Designing an antibody against a HicB-like antitoxin domain protein

The starting design is an antibody Fv, a pair of heavy and light variable domains, set against the HicB-like antitoxin domain-containing protein of Enterocloster bolteae. Nothing here was made or tested; structures and outcomes alike are computed.

Target sequence: MTFTYPAVFTPHKNDKGYHVTFPDLQCCEADGPDLEDAVEHAREAAYNWLYLEIEEKTFEFPPQTHMEDIRLEEGEFLKHIMVTVKLLPDND

Starting design: VH: EVQLVESGGGLVQPGGSLRLSCAASGFRFRKYAMHWVRQAPGKGLEWVASIITLRGETYYADSVKGRFTISADTSKNTAYLQMNSLRAEDTAVYYCARGSRYYSSYNLFDYWGQGTLVTVSS VL: DIQMTQSPSSLSASVGDRVTITCRASQSIYYKLAWYQQKPGKAPKLLIYSADRLQSGVPSRFSGSRSGTDFTLTISSLQPEDFATYYCQQDYSSSATFGEGTKVEIK

Predicted starting complex, target first:
Amino acid sequence: MTFTYPAVFTPHKNDKGYHVTFPDLQCCEADGPDLEDAVEHAREAAYNWLYLEIEEKTFEFPPQTHMEDIRLEEGEFLKHIMVTVKLLPDND
Amino acid sequence: EVQLVESGGGLVQPGGSLRLSCAASGFRFRKYAMHWVRQAPGKGLEWVASIITLRGETYYADSVKGRFTISADTSKNTAYLQMNSLRAEDTAVYYCARGSRYYSSYNLFDYWGQGTLVTVSS
Amino acid sequence: DIQMTQSPSSLSASVGDRVTITCRASQSIYYKLAWYQQKPGKAPKLLIYSADRLQSGVPSRFSGSRSGTDFTLTISSLQPEDFATYYCQQDYSSSATFGEGTKVEIK
Repeated sequence: MTFTYPAVFTPHKNDKGYHVTFPDLQCCEADGPDLEDAVEHAREAAYNWLYLEIEEKTFEFPPQTHMEDIRLEEGEFLKHIMVTVKLLPDND
Repeated sequence: EVQLVESGGGLVQPGGSLRLSCAASGFRFRKYAMHWVRQAPGKGLEWVASIITLRGETYYADSVKGRFTISADTSKNTAYLQMNSLRAEDTAVYYCARGSRYYSSYNLFDYWGQGTLVTVSS
Repeated sequence: DIQMTQSPSSLSASVGDRVTITCRASQSIYYKLAWYQQKPGKAPKLLIYSADRLQSGVPSRFSGSRSGTDFTLTISSLQPEDFATYYCQQDYSSSATFGEGTKVEIK
């Protein structure tokens, strides 16, 4: 299955690279020395978050917050992070 | 809330063994890494061992490699540190700590137990 | 192994002072650095992660910064509850390492 969530990219003050947070994925964060690495690390963090959470029988997918509803600080921007997770049980 | 309670510390002679336990509650244990960090009396913090509970991967500081074994029992929400061939320099308070599961690294220790004292003395 | 060189080893300060503690990594660790506070007889507490991000529940007078392999913890206005020992820690490698600690004492 493919999941898409908005991610907030926060530039490091007086430095290169970005810190990444996910408004809809609690405690899901990443960091990269440039935009390409920050996106790749964010995708990996979201994959691990979803993979681990999906194994719980009571898990419900977080709703995707609409980008218009996400408050940004100066210099921050949004990107949608798309992740594909294989949902097959261990017996496959 | 998140709680980590260490037990199993005590006095032991050099060459002896102890097993420490870390009982965890208030979070989904199998979703996190667990760590042991020690502090000799009047000294700084020293990482000892880590286990990625979901995958069973383990990591050890060079000072304990071959002597200590970290393990976890997800059915009991408990991490263990088996300490063998103990030396005087292993004398410390041993903390268990929870590692973040989502920050690309498991070595961010966001919650700590109160510690258990291990004394290795003749 | 990645060595973390922390300085000073101790300092004396008064309530209201600005306090700065530094930590240097022996190699690039990017932003993979945490700061912990430890009070006597207590377990360490996470203050800062990712070099400059504040852990939930930590007062805003604490801040972190990075310049290359040099990292700084700053307390903008020291409070009575801030007298403690502070440790940096790299989380870049699977072999976590701590700085030697900085004891902040009342003047």

Numbering is sequential along each chain. The heavy chain meets a target helix, where heavy Arg28, Arg30 and Arg101 form salt bridges with target Glu53 or Glu55. The light chain covers target strand residues His19, Glu29 and Asp31 and reaches the loop carrying target His12 and Asp15. Each variant is made from the working design, the best so far.

1. Heavy Tyr102 rests against target Cys27, while light Tyr31 touches target His12 and hydrogen-bonds to Asp15. Which way does binding move on mutating heavy tyrosine 102 to aspartate and light tyrosine 31 to phenylalanine? Downward, by prediction, so the starting design stays. No reliable pose emerges. Aspartate may be unwelcome near the acidic target Glu29, but the two mutations cannot be judged separately.

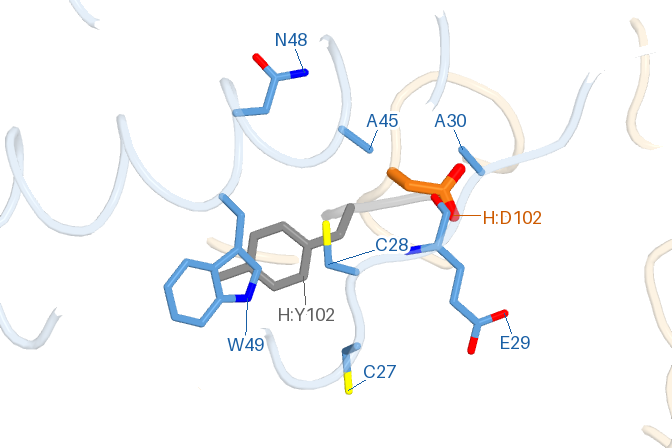
Heavy tyrosine 102 to aspartate near target Cys27, Glu29 and Trp49, with the old side chain gray, the new one orange and target residues blue. Here and below, any dashes link polar atoms that lie close in one sampled model; only those that persist from model to model count as bonds in the text.

2. Light Tyr49, a framework residue, leans on target Glu29 and hydrogen-bonds to it. Does mutating light tyrosine 49 to histidine make a better binder? No, a worse one is predicted, and it is dropped. Its placement is uncertain, though the shorter histidine may fail to reach the glutamate.

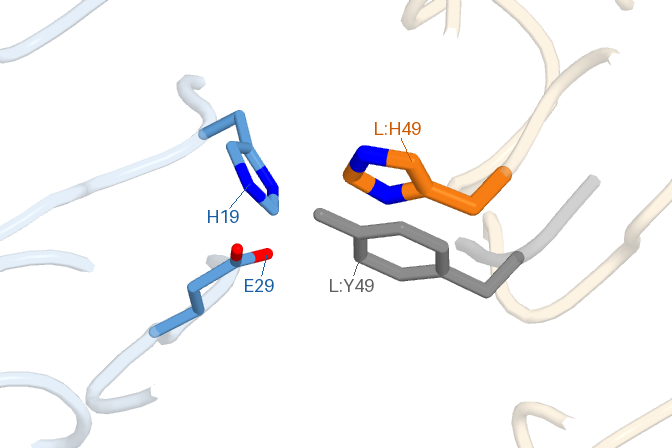
Light tyrosine 49 to histidine, beside target His19 and Glu29.

3. Heavy Lys31 touches target Leu52 and Glu56 and hydrogen-bonds to the leucine's backbone; heavy Tyr102 meets target Cys27. Is the binder improved by mutating heavy lysine 31 to glycine and heavy tyrosine 102 to phenylalanine? It appears not: predicted binding is about the same, and neither is kept. Glycine only grazes target Leu52, which also loses contact with heavy Leu54, and phenylalanine lies against target Glu29. New packing by heavy Arg30 on target Glu55 and light Tyr31 on target Asp15 may offset the losses.

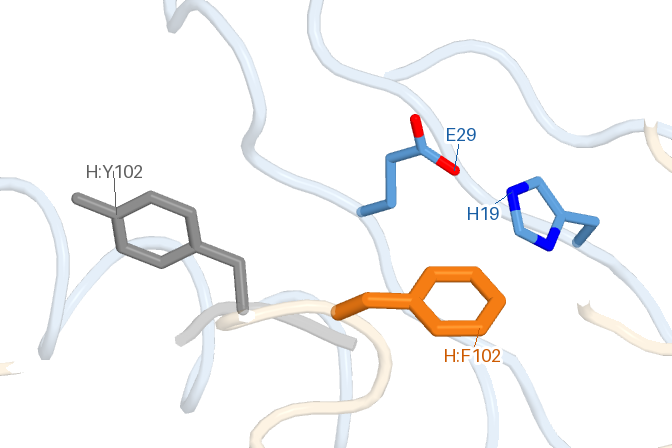
Heavy tyrosine 102 to phenylalanine near target His19 and Glu29, with the old binder laid onto the new pose.

4. Light Arg53, in CDR-L2, lies against target His19, hydrogen-bonds to it and forms a salt bridge with target Glu29. Is mutating light arginine 53 to histidine likely to strengthen binding? No, it is expected to weaken it, so arginine stays. There is no dependable structure to inspect, but a short, mostly neutral histidine would probably give up the salt bridge.

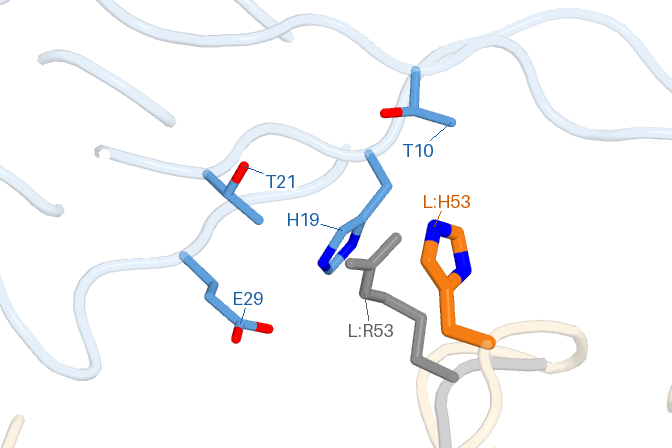
Light arginine 53 to histidine, among target Thr10, His19, Thr21 and Glu29.

5. Heavy Lys31, in CDR-H1, contacts target Leu52 and Glu56, and light Tyr31, in CDR-L1, contacts target His12 and Asp15. Would mutating heavy lysine 31 to arginine and light tyrosine 31 to phenylalanine disrupt binding? No, predicted binding improves, and this becomes the working design. Arginine lies along target Trp49 and Leu52, hydrogen-bonds to the tryptophan's backbone and forms a salt bridge with Glu53. Phenylalanine fits against target His12, Asp15 and Gly17. These contacts seem to outweigh packing lost by heavy Arg28, Arg101 and Tyr102, though this variant cannot divide the credit.

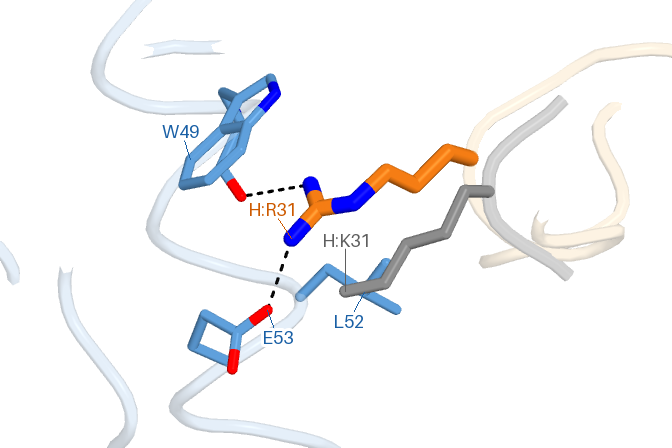
Heavy lysine 31 to arginine near target Trp49, Leu52 and Glu53, with the old binder laid onto the new pose.

6. Heavy Arg28 now pairs with target Glu53 and Glu56, while heavy Arg31 holds target Trp49, Leu52 and Glu53. In which direction does binding go on mutating heavy arginine 28 to proline and heavy arginine 31 to histidine? Sharply downward in the prediction, and both arginines stay. The pose is unresolved. Lost salt bridges are a plausible cause, and proline may also distort the loop.

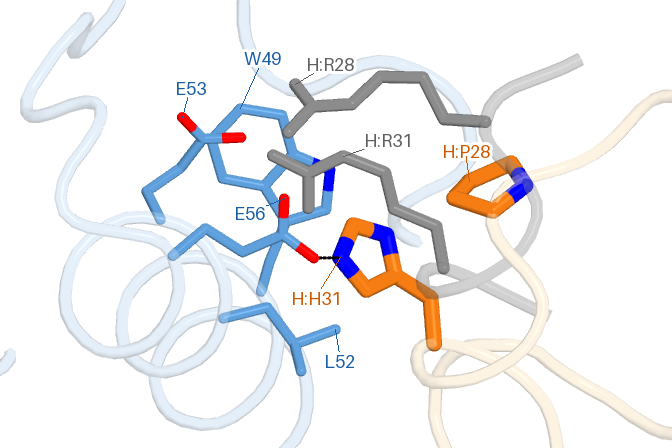
Heavy arginine 28 to proline and arginine 31 to histidine, with target Trp49, Leu52, Glu53 and Glu56.

7. Heavy Arg55 only brushes target Asn48 and Tyr51, whereas light Tyr49 touches target His19 and Glu29 and hydrogen-bonds to the latter. Do we get a better binder by mutating heavy arginine 55 to lysine and light tyrosine 49 to phenylalanine? No, a far worse one is predicted, and it is set aside without a trustworthy pose. Removing the hydroxyl that bonds to target Glu29 is a reasonable suspect, but the lysine may contribute.

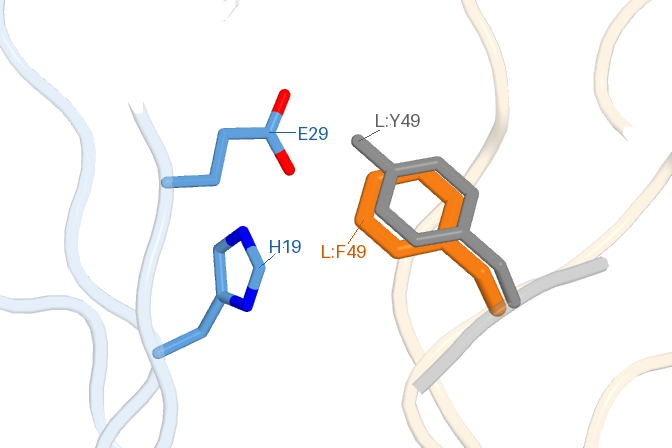
Light tyrosine 49 to phenylalanine, beside target His19 and Glu29.

8. Light Ser50, in CDR-L2, hydrogen-bonds to target His19 and Asp31. Is the design improved by mutating light serine 50 to histidine? It appears not: computed binding worsens greatly, and the variant is discarded. It cannot be placed with confidence, but a ring may be too bulky for a site so close to the target's strands.

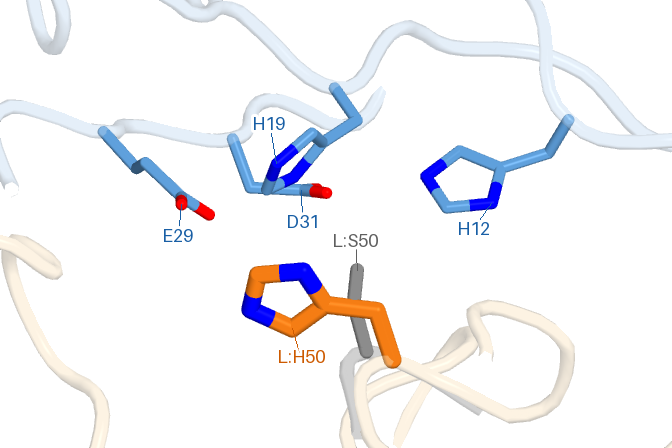
Light serine 50 to histidine, among target His12, His19, Glu29 and Asp31.

9. Light Ser50 therefore still bonds to target His19 and Asp31. Is mutating light serine 50 to threonine likely to strengthen binding? Yes, the prediction improves, and threonine joins the working design. It packs against the same two residues, without serine's modelled hydrogen bonds. One extra methyl group probably fills a space too small for histidine.

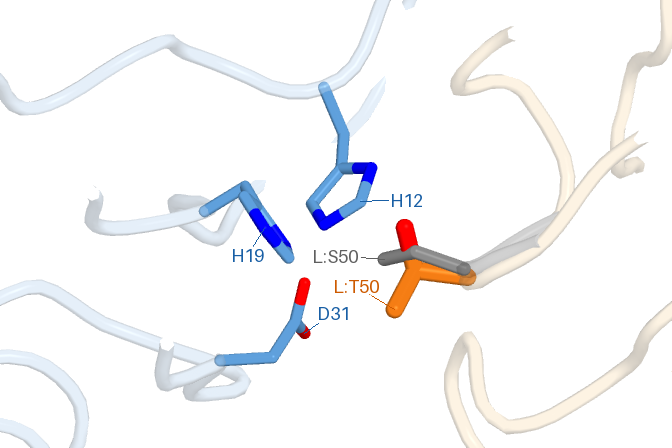
Light serine 50 to threonine, among target His12, His19 and Asp31.

10. Heavy Leu54, in CDR-H2, sits against target Tyr51 and Leu52. Would mutating heavy leucine 54 to phenylalanine disrupt binding? No, predicted binding looks undisturbed, but with no clear gain leucine stays. The ring packs against target Leu52 alone, suggesting that either hydrophobic side chain serves and extra bulk adds little.

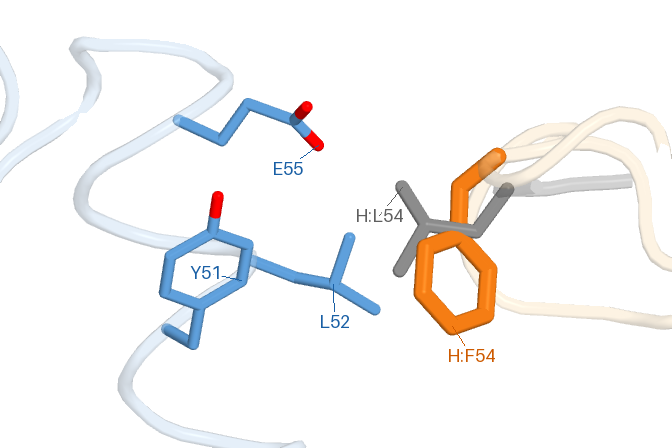
Heavy leucine 54 to phenylalanine, near target Tyr51, Leu52 and Glu55.

11. Heavy Arg31 lies along target Trp49 and Leu52, bonding to the tryptophan's backbone and pairing with Glu53. Which way does binding shift on returning heavy arginine 31 to lysine? Far downward, by prediction, so arginine is retained. No convincing pose is found, but this single mutation shows that positive charge alone is not enough in the working design. Arginine's broad guanidinium group can probably serve several partners at once in a way lysine cannot.

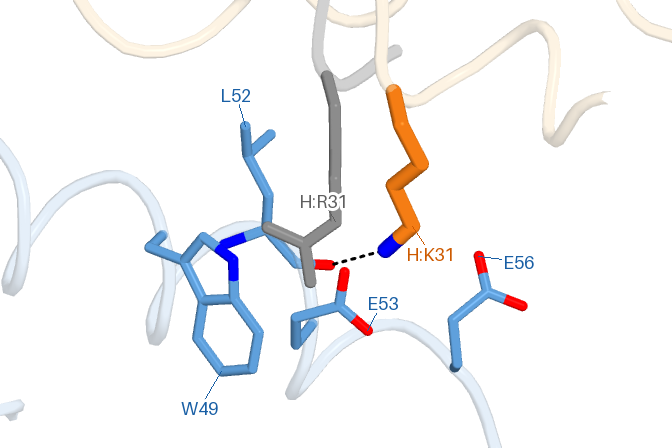
Heavy arginine 31 to lysine, with target Trp49, Leu52, Glu53 and Glu56.

12. Light Arg53 still touches target His19 and pairs with Glu29. Does mutating light arginine 53 to valine make a better binder? No, the computed result is worse, and it is not kept. Valine still meets target His19, and light Thr50 gains contact with target His12, but the salt bridge is gone. Together with the earlier histidine result, this suggests that the position needs a long, positive side chain.

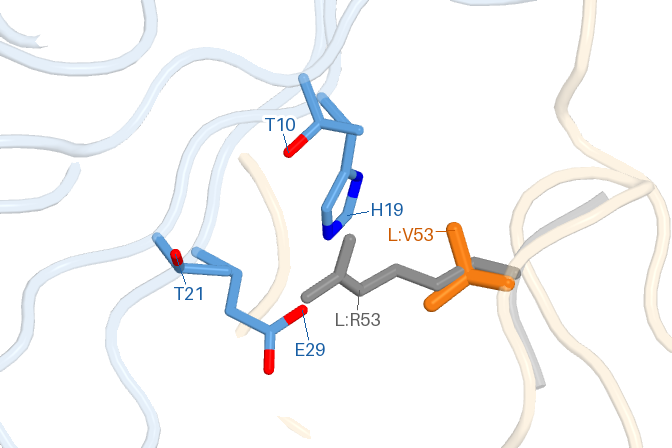
Light arginine 53 to valine, among target Thr10, His19, Thr21 and Glu29.

13. Light Tyr30, in CDR-L1, began with hydrogen bonds to target Asp31 and Gly32 but now only rests on Pro33. Is the binder improved by mutating light tyrosine 30 to aspartate? It appears so: predicted binding is better, and aspartate is carried forward. It too rests on target Pro33, so the contacts do not explain the gain, though the large ring seems dispensable.

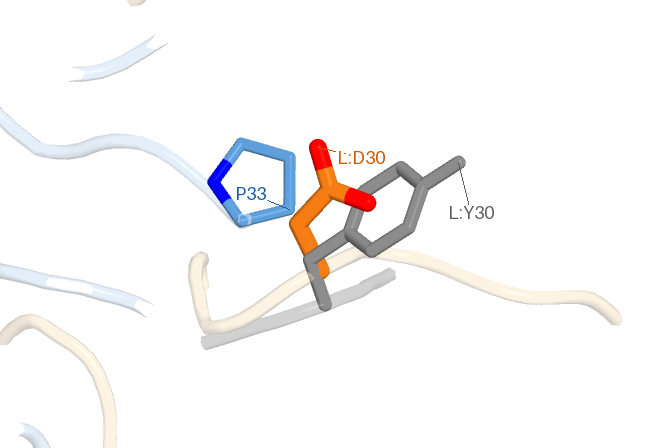
Light tyrosine 30 to aspartate, beside target Pro33.

14. Light Phe31 nestles among target His12, Asp15, Gly17 and Pro33. Is mutating light phenylalanine 31 to serine likely to strengthen binding? No, it is predicted to weaken it, and phenylalanine stays. Serine reaches only target His12. Light Asp52 gains a hydrogen bond to the backbone of target Lys13, and light Arg66 packs against target Asp15, but these apparently cannot replace a ring filling the space between the target's loops.

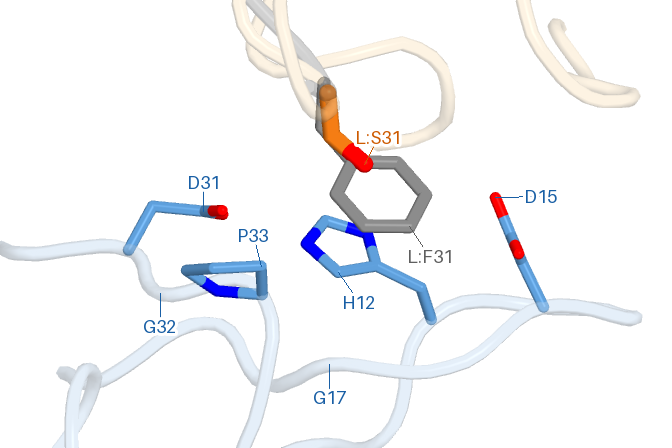
Light phenylalanine 31 to serine, among target His12, Asp15, Gly17 and Pro33.

15. Heavy Arg30 forms salt bridges with target Glu55 and Glu56, and heavy Arg31 engages target Trp49, Leu52 and Glu53. Would mutating heavy arginine 30 to asparagine and heavy arginine 31 to aspartate disrupt binding? Yes, modelled binding worsens, and neither is adopted. Asparagine hydrogen-bonds to target Glu56, while aspartate scarcely reaches Leu52. Heavy Arg28 loses its bridge to target Glu56, although heavy Arg101 gains packing on target Trp49 and Leu52. The likely cost is a poorer charge match with the acidic helix.

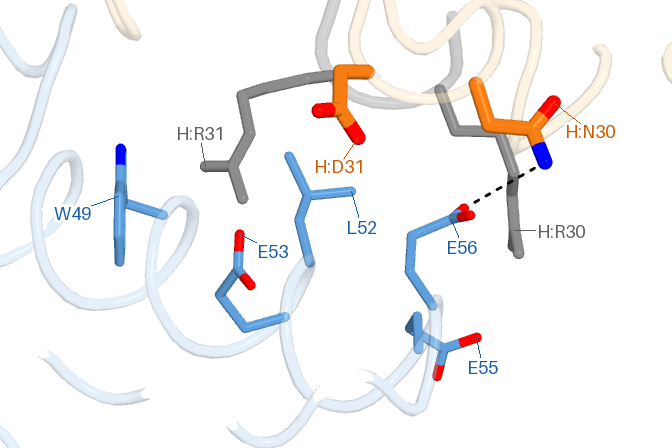
Heavy arginine 30 to asparagine and arginine 31 to aspartate, with target Trp49, Leu52, Glu53, Glu55 and Glu56.

16. Heavy Tyr102, in CDR-H3, now lies against target Glu29. Does binding move up or down on mutating heavy tyrosine 102 to phenylalanine? Neither: the prediction is about the same, and tyrosine stays. Phenylalanine instead meets target Cys28, Asn48, Trp49 and Leu52, while heavy Tyr103 trades target Glu44 for Glu29. The loop seems able to settle in different, comparably good arrangements.

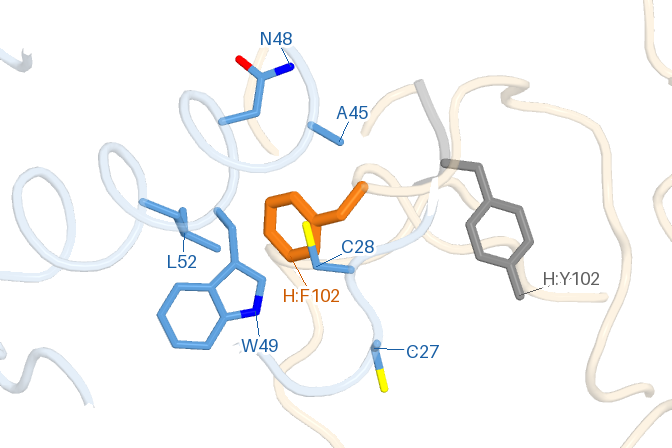
Heavy tyrosine 102 to phenylalanine near target Cys28, Asn48, Trp49 and Leu52, with the old binder laid onto the new pose.

The best design overall is variant 13, which has a confidently modelled interface and is predicted to bind far better than the start. It carries heavy lysine 31 to arginine, light tyrosine 30 to aspartate, light tyrosine 31 to phenylalanine and light serine 50 to threonine.

Final design: VH: EVQLVESGGGLVQPGGSLRLSCAASGFRFRRYAMHWVRQAPGKGLEWVASIITLRGETYYADSVKGRFTISADTSKNTAYLQMNSLRAEDTAVYYCARGSRYYSSYNLFDYWGQGTLVTVSS VL: DIQMTQSPSSLSASVGDRVTITCRASQSIDFKLAWYQQKPGKAPKLLIYTADRLQSGVPSRFSGSRSGTDFTLTISSLQPEDFATYYCQQDYSSSATFGEGTKVEIK

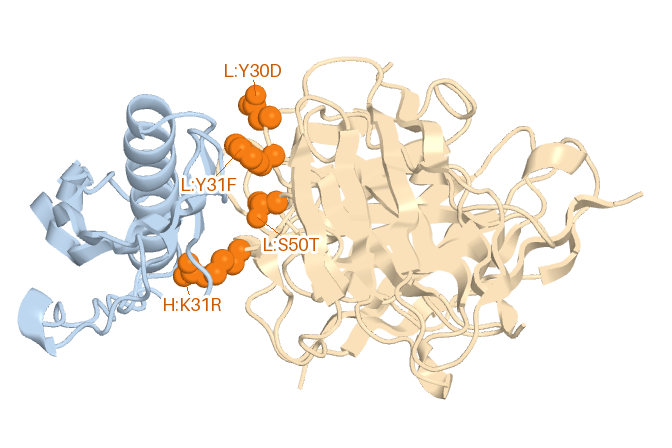
The final complex, with the target pale blue, the binder pale orange and the side chains that differ from the start as orange spheres.

What does this target want from a binder? Along its helix bearing Glu53, Glu55 and Glu56, the predictions favor arginines at heavy positions 28, 30 and 31. The case is clearest for heavy Arg31, which also holds target Trp49 and Leu52; the other two were changed only alongside it. Heavy positions 54 and 102 are more forgiving, and each accepts phenylalanine.

Over target His19, Glu29 and Asp31, the predictions favor light Tyr49 for its hydrogen bond, light Arg53 for its salt bridge and a compact threonine at light position 50. At the target's loops they favor an aromatic ring at light position 31 and, for unclear reasons, aspartate at light position 30. They argue against stripping positive charge from CDR-H1, crowding light position 50, shrinking light position 31 or replacing the light-chain partners of target Glu29. Even a conservative exchange, such as heavy arginine 31 to lysine, can carry a large predicted cost.